The target, a cadherin-like domain-containing protein from Pseudomonadota: MIPRTLSIDVTPVDDAFSDANEVLSTAEDTPLGGNVLTGTSSVDGAVNVTQFSVAGDLTVYNAGDTASIAGIGTLRIDANGDFSFIPTANYNGAVPVVTYTLSDGSSTDTSTLSIEVTPVDDAFSDANEV

The starting design, a 77-residue minibinder: SNLSEAKRLFRAASQAIHSDPEEAIRLLEEAARLAGRRDKRFVMNVYYILVLLYFIQGDDEKAREYKRIIREIRDSD

Backbone model:
């Protein structure tokens, strides 16, 4: 079985920083981690995350802050792009869109992180398929 | 196999993560140990989660230790 993971260690030829707009998913109650800059690593590591915000929340978080998203979960995005998300118990549905700011020291840009939490009952786990 | 057991521990940790975060941490650390280098993506995901859990627990030193481990794994490729 070939895993259908998005192991996209994208080479510099891809000009579509649209990878930042992809929807990630995790099952209900299942934490998720990754790095928002992986698809853009062709930019000389001069790019860091400086801040992020969550749609519907007026707080602007610094990179490295832990954001508590009421009723949904806990999110952290670090300056090097590493992120972690723990959904609150029994939540399923879309996480409000996270907008994060990138900087190379002289200019800034923004991008988005979208996470969907899929229902366990819908997935019925399959944990013991065989 | 050790990887199958590691994934089972990850699911158990996920179920404990809110009610018993110390147990979730223990299970995740064991899952990482068992998986080793058999599934780099899995192990990296476990470490990302441990970073957040340790920050939530207020153990910033341990969280930074896992951040260094993540960097070392990334750099070893």
């Amino acid at each position: 079985m070939i895993p259908r993971t998005l192991s996209i260690d994208v080479t510099p030829v891809d000009d579509a920083f649209s990878d930042a707009n992809e929807v990630l998913s995790t099952a209900e109650d299942t934490p998720l981690g990754g790095n928002v800059l992986t698809g853009t690593s062709s930019v000389d590591g001069a790019v860091n995350v400086t801040q992020f915000s969550v749609a519907g929340d007026l707080t602007v978080y610094n990179a490295g802050d832990t954001a508590s998203i009421a009723g949904i979960g806990t999110l952290r995005i670090d300056a090097n792009g590493d992120f972690s998300f723990i959904p609150t118990a029994n939540y399923n549905g879309a996480v409000p869109v996270v907008t994060y700011t990138l900087s190379d020291g002289s200019s800034t840009d923004t991008s988005t992180l979208s996470i969907e939490v899929t229902p366990v009952d819908d997935a019925f786990s399959d944990a013991n398929e065989v | 196999s050790n990887l199958s057991e590691a994934k089972r521990l990850f699911r158990a940790a996920s179920q404990a993560i809110h009610s018993d975060p110390e147990e979730a941490i223990r299970l995740l650390e064991e899952a990482a140990r068992l998986a080793g280098r058999r599934d780099k993506r899995f192990v990296m995901n476990v470490y990302y989660i441990l970073v957040l859990l340790y920050f939530i627990q207020g153990d910033d030193e341990k969280a930074r230790e896992y951040k260094r481990i993540i960097r070392e794994i990334r750099d070893s490729d």

The site spans several strands and their neighbouring loops. Binder helix 3 lies across target G33, G34 and S84 to I86, helix 1 meets the loops around target P31 and A89, and helix 4 faces the acidic target residues D78 and D82. Every verdict is a prediction from a modelled interface, so neither structures nor outcomes are measured. Each candidate changes the parent sequence, meaning the best binder so far.

What do H to N at position 18 and L to F at position 53 do to predicted affinity?

Prediction: They lower it sharply. Binder H18 hydrogen-bonds to the backbone of target P87 and A89, while binder L53 rests on target I86. Asparagine may fall short, or phenylalanine may crowd its neighbours, but the candidate has no reliable placement to inspect.

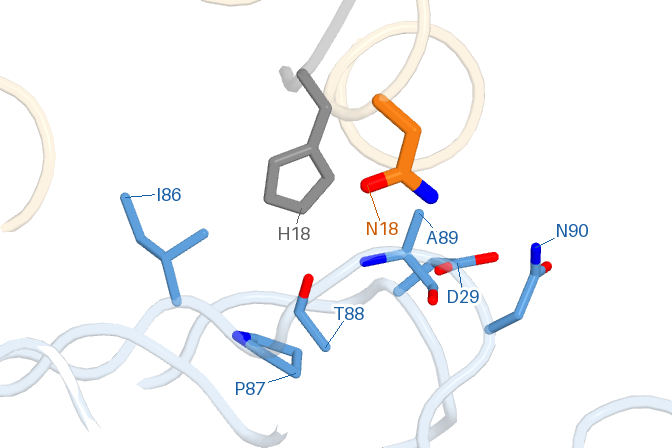
H to N at position 18, overlaid on the parent's pose near target P87 to A89, with the old side chain gray, the new orange and target residues blue. These views use one predicted model apiece and draw its polar contacts as dashes; the text goes by what most predictions agree on, which may be fewer bonds.

Which way does modelled affinity shift with L to F at position 52 and I to K at position 70?

Prediction: Downward. Binder L52 sits among target T74, R76 and S84 to I86; phenylalanine keeps these neighbours and adds target T66 and L75. Binder K70 forms a salt bridge with target D82, which isoleucine only grazes, but binder R74 loses its own. Extra contacts need not mean a better fit.

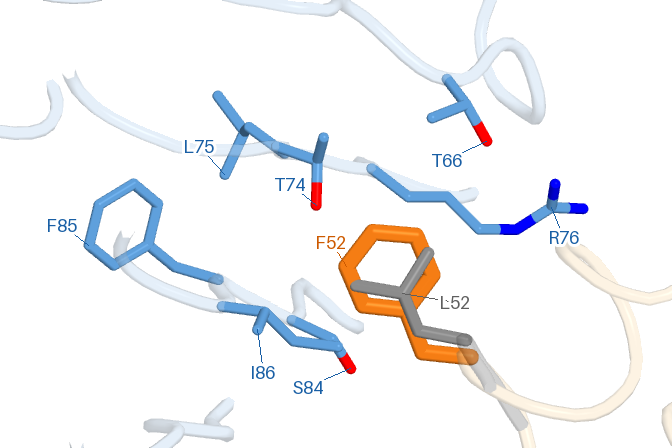
L to F at position 52, among target T74, R76 and I86.

Do H to D at position 18 and R to K at position 74 damage or help predicted binding?

Prediction: Binding suffers badly. No dependable pose emerges. Aspartate may suit the target's loop backbone poorly, and lysine, though still positive, may not reproduce the bridge from binder R74 to target D82.

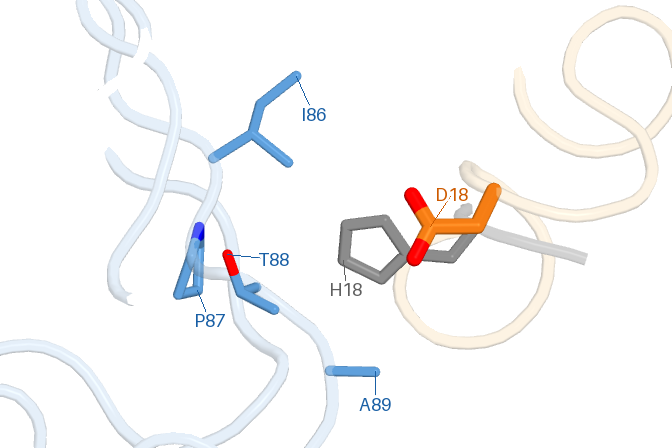
H to D at position 18, beside target I86 to A89.

Do R to Q at position 41 and F to W at position 55 do anything to computed binding?

Prediction: Yes, they weaken it greatly. Binder position 41 makes no lasting target contact either way. Binder F55 lies against target R76, whereas tryptophan meets target T66 instead, possibly giving up a useful pairing of ring and arginine.

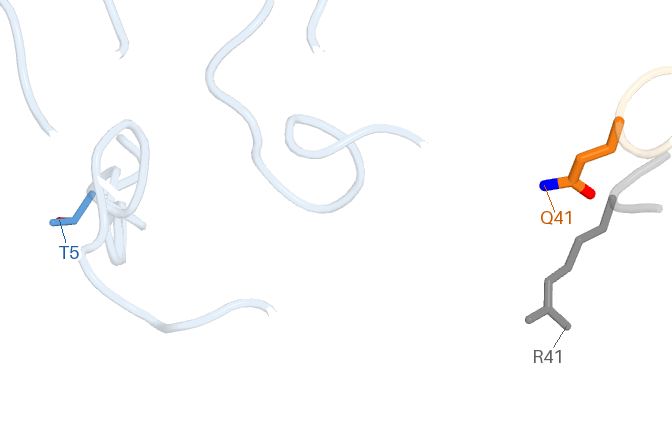
R to Q at position 41, with target T5.

Is a candidate with S to I at position 14 and N to Y at position 45 expected to bind better or worse?

Prediction: Neither; it is about the same, and the parent sequence stays. The binder adopts a different pose. Its I14 presses on target D29, which serine only brushes, and its Y45 meets target I2 in place of asparagine's hydrogen bond to the target G33 backbone.

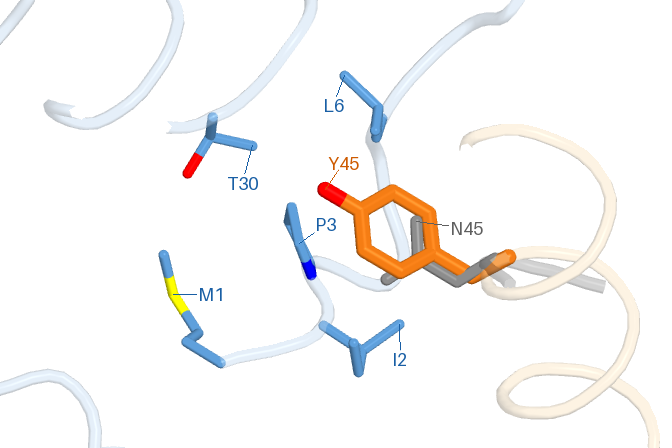
N to Y at position 45, near target I2 and P3, with the old binder overlaid on the new pose.

What happens to predicted affinity with N to H at position 45 and Y to N at position 48?

Prediction: Nothing meaningful, so neither change is kept. The pose shifts, and binder H45 preserves the bond to target G33 while leaning on target L32 and G33. Binder N48 loses tyrosine's cover of target G33 and G34, so gain and loss may cancel.

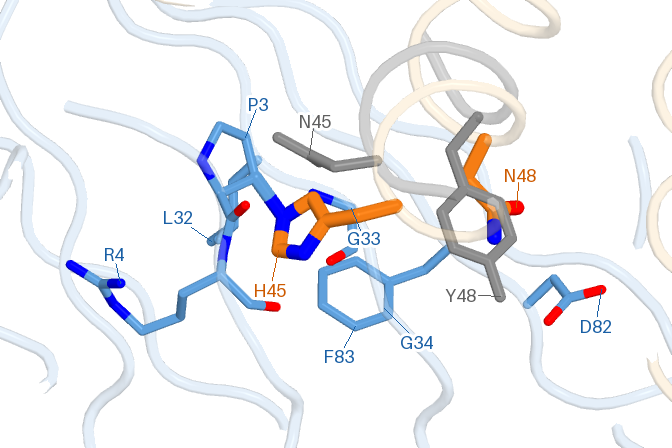
Y to N at position 48 and N to H at position 45, near target G33, G34 and D82.

In which direction do E to R at position 30 and I to L at position 56 move modelled affinity?

Prediction: Upward, and this candidate becomes the parent sequence. Binder I56 hardly reaches target T74 and I86, but leucine, branching farther from the backbone, settles against that threonine. This may explain the gain, although binder position 30, without stable target contact before or after, could contribute indirectly.

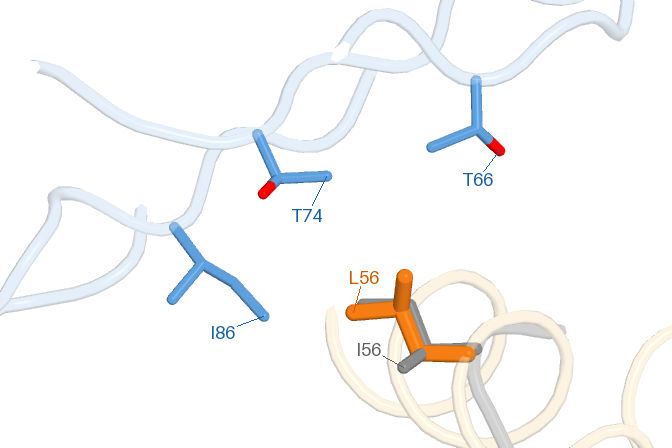
I to L at position 56, near target T66, T74 and I86.

Is predicted binding helped or damaged by H to Q at position 18 and F to E at position 55?

Prediction: It is heavily damaged. Binder Q18 keeps the backbone bond to target P87 but loses the bond to target A89 and the contact with target T88. Binder E55 adds a salt bridge to target R76, apparently too little to replace what the two rings supply.

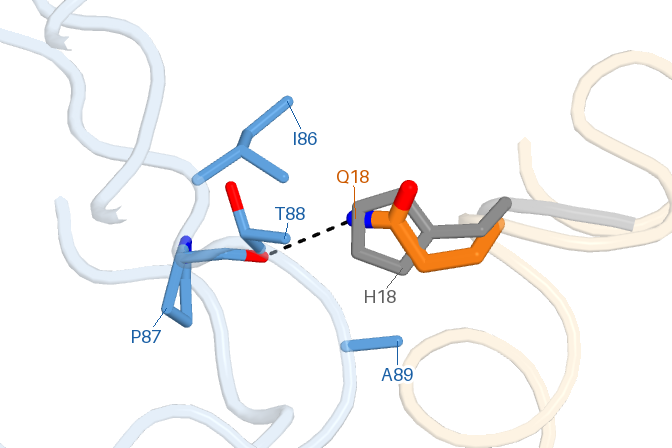
H to Q at position 18, beside target P87, T88 and A89.

Do L to E at position 52 and I to Q at position 70 affect computed binding at all?

Prediction: Yes, they weaken it. Binder E52 gains polar bonds to target T66 and R76 but abandons leucine's packing against target T74, F85 and I86. Binder H18, Y48 and L56 also lose contacts, while position 70 still just skims target D82. Charge pairing seems a poor substitute for nonpolar packing here.

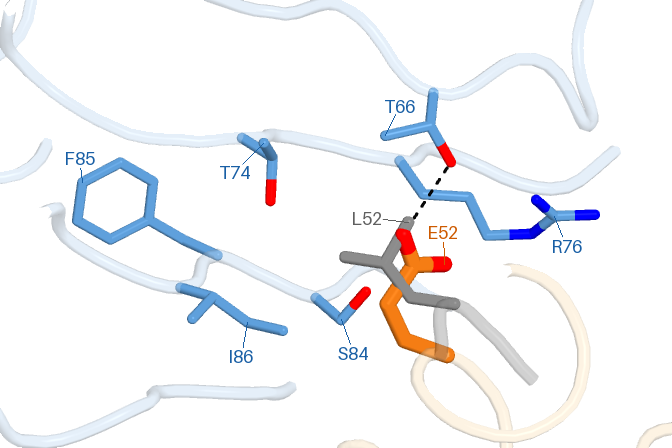
L to E at position 52, among target T66, R76 and S84.

Would you expect better or worse binding from F to A at position 10 and R to E at position 74?

Prediction: Much worse. The candidate cannot be placed with confidence. Alanine removes the ring covering target T30 and P31, and glutamate puts a negative charge where arginine pairs with target D82; either could be responsible.

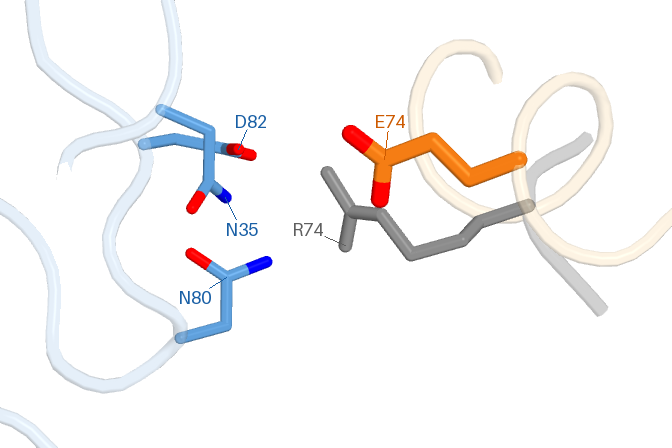
R to E at position 74, near target N35, N80 and D82.

What do Y to E at position 48 and R to Y at position 74 do to modelled affinity?

Prediction: They lower it steeply. Binder E48 retains tyrosine's contacts and adds a hydrogen bond to the target G34 backbone, but brings its negative charge close to target D82. Binder Y74 loses the bridge to that same aspartate, so unfavorable electrostatics is a plausible cause.

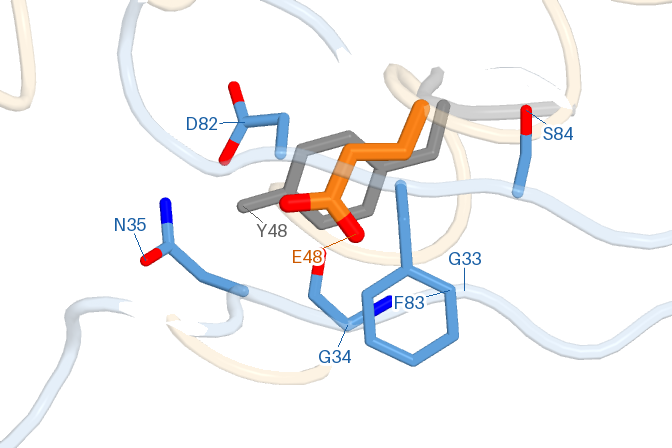
Y to E at position 48, beside target G34, D82 and S84.

Which way do N to D at position 45 and L to K at position 56 shift predicted affinity?

Prediction: Far downward. There is no trustworthy pose to explain why. Aspartate cannot donate a hydrogen bond to the target G33 backbone as asparagine can, and lysine introduces charge where leucine meets target T74; both may matter.

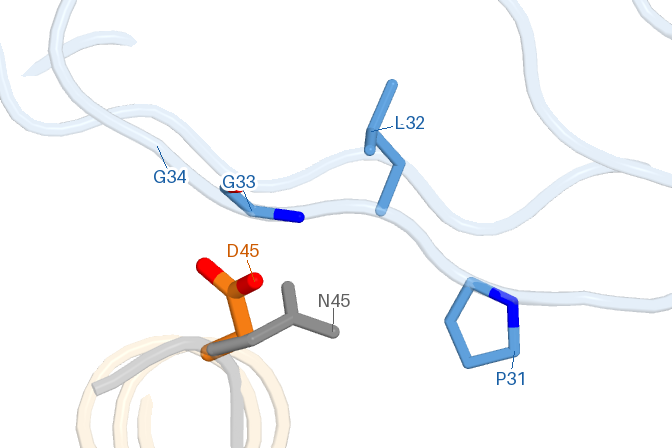
N to D at position 45, overlaid on the parent's pose near target P31 to G34.

Do H to W at position 18 and I to Y at position 49 harm or improve computed binding?

Prediction: They harm it severely. No convincing arrangement is found. In the parent, binder H18 fits against target P87 to A89 and binder I49 against target P31, and these spots may lack room for larger rings.

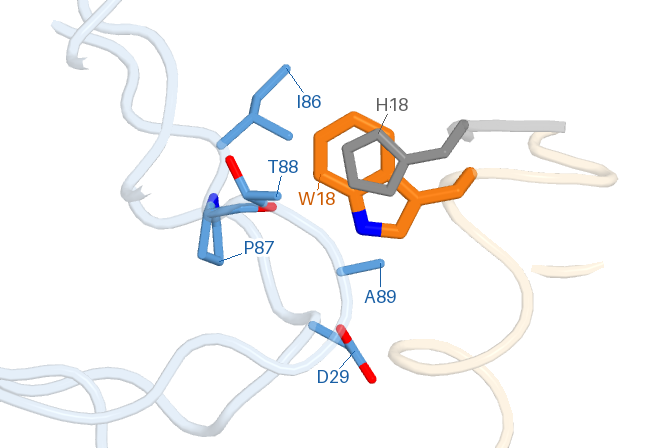
H to W at position 18, near target D29 and I86 to A89.

Do L to M at position 52 and F to E at position 55 make any difference to predicted binding?

Prediction: Yes, it becomes far weaker. Binder M52 keeps most of leucine's neighbours, trading target F85 for L75. Binder E55 replaces phenylalanine's packing against target R76 with a salt bridge. Both candidates carrying this glutamate fare badly, suggesting the ring is worth more than the charge.

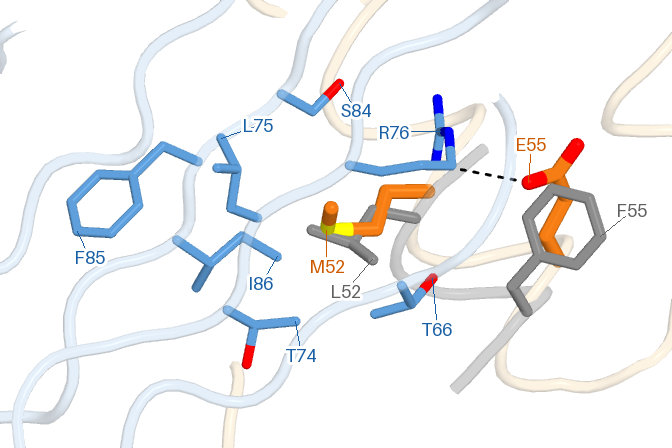
L to M at position 52 and F to E at position 55, near target T74, R76 and I86.

Should N-to-C neighbours on helix 3, changed from L to P at position 53 and L to F at position 56, give better or worse modelled binding?

Prediction: Far worse. The two leucines touch target I86 and T74 respectively, and their replacements leave the pose uncertain. Proline probably disrupts the helix, though phenylalanine's bulk may also interfere.

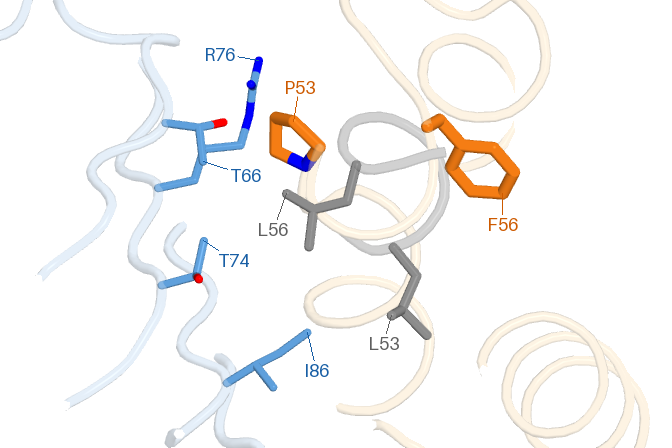
L to F at position 56 and L to P at position 53, overlaid on the parent's pose near target T74 and I86.

What do S to A at position 4 and Y to R at position 48 do to predicted affinity?

Prediction: They raise it greatly, and this candidate becomes the parent sequence. Like tyrosine, binder R48 lies over target G33, G34 and D82 and bonds through its backbone to target S84. It adds a salt bridge to target D82 and a hydrogen bond to the target G34 backbone. Binder N45 and I49 gain packing nearby, although binder K67 loses its bridge to target D78. Position 4 has no persistent target contact, so arginine is the likelier cause, though it is not tested alone.

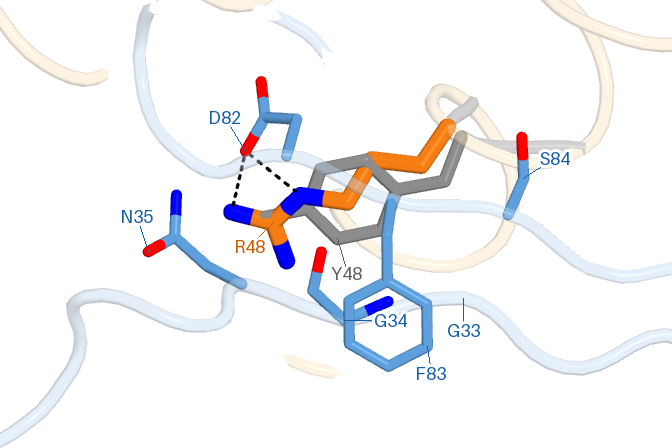
Y to R at position 48, beside target G33, G34, D82 and S84.

Where does modelled affinity go with N to A at position 45 and R to Q at position 48?

Prediction: Down. Binder A45 still touches target G33 but loses the hydrogen bond. Binder Q48 keeps most of arginine's contacts, with a neutral hydrogen bond replacing the salt bridge to target D82. Either loss could account for the drop.

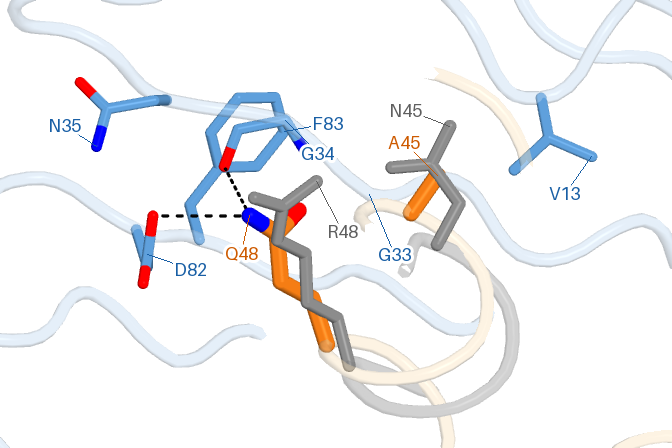
R to Q at position 48 and N to A at position 45, near target G33, G34 and D82.

Do N to S at position 45 and L to A at position 52 help or damage predicted binding?

Prediction: They damage it greatly. Binder S45 preserves asparagine's contacts with target G33, but binder A52 scarcely reaches the surface leucine covers, and binder L56 loses touch with target T74. The missing nonpolar bulk is the more likely explanation.

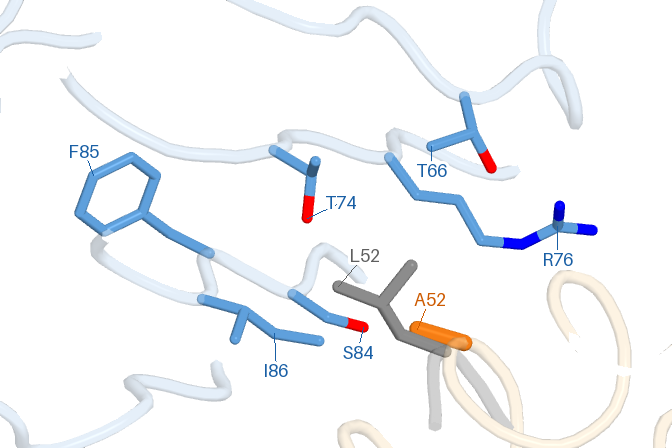
L to A at position 52, among target T74, S84 and I86.

The best design overall carries S to A at position 4, E to R at position 30, Y to R at position 48 and I to L at position 56, and is predicted to bind far better than the start.

Its sequence: SNLAEAKRLFRAASQAIHSDPEEAIRLLERAARLAGRRDKRFVMNVYRILVLLYFLQGDDEKAREYKRIIREIRDSD

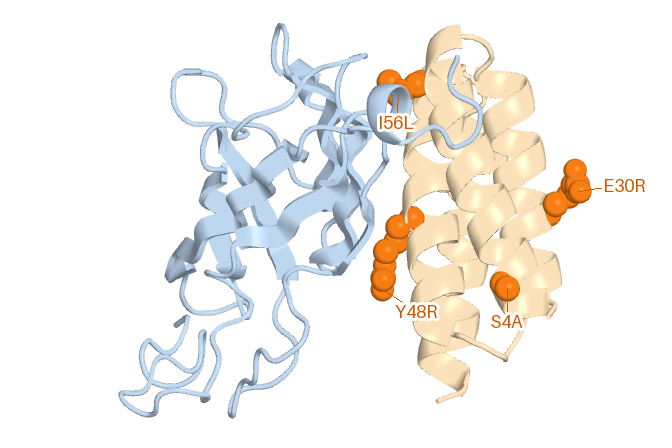
The final complex, with the target pale blue, the binder pale orange and side chains that differ from the start as orange spheres.

Because the changes come in pairs, lessons about single positions are inferences. The predictions favor a nonpolar centre on an intact helix 3, with leucines at binder positions 52, 53 and 56 covering the patch around target T74 and I86, and phenylalanine at 55 against target R76. Binder F10, I17 and I49 extend this packing around target P31.

Around that centre, they favor arginines at binder positions 48 and 74 facing target D82, histidine at 18 bonding to the backbone of target P87 and A89, and probably a hydrogen-bond donor at 45 for target G33. They disfavor acidic side chains near target D82, trading packing for a salt bridge to target R76, shrinking binder L52, and putting proline or larger rings into the centre.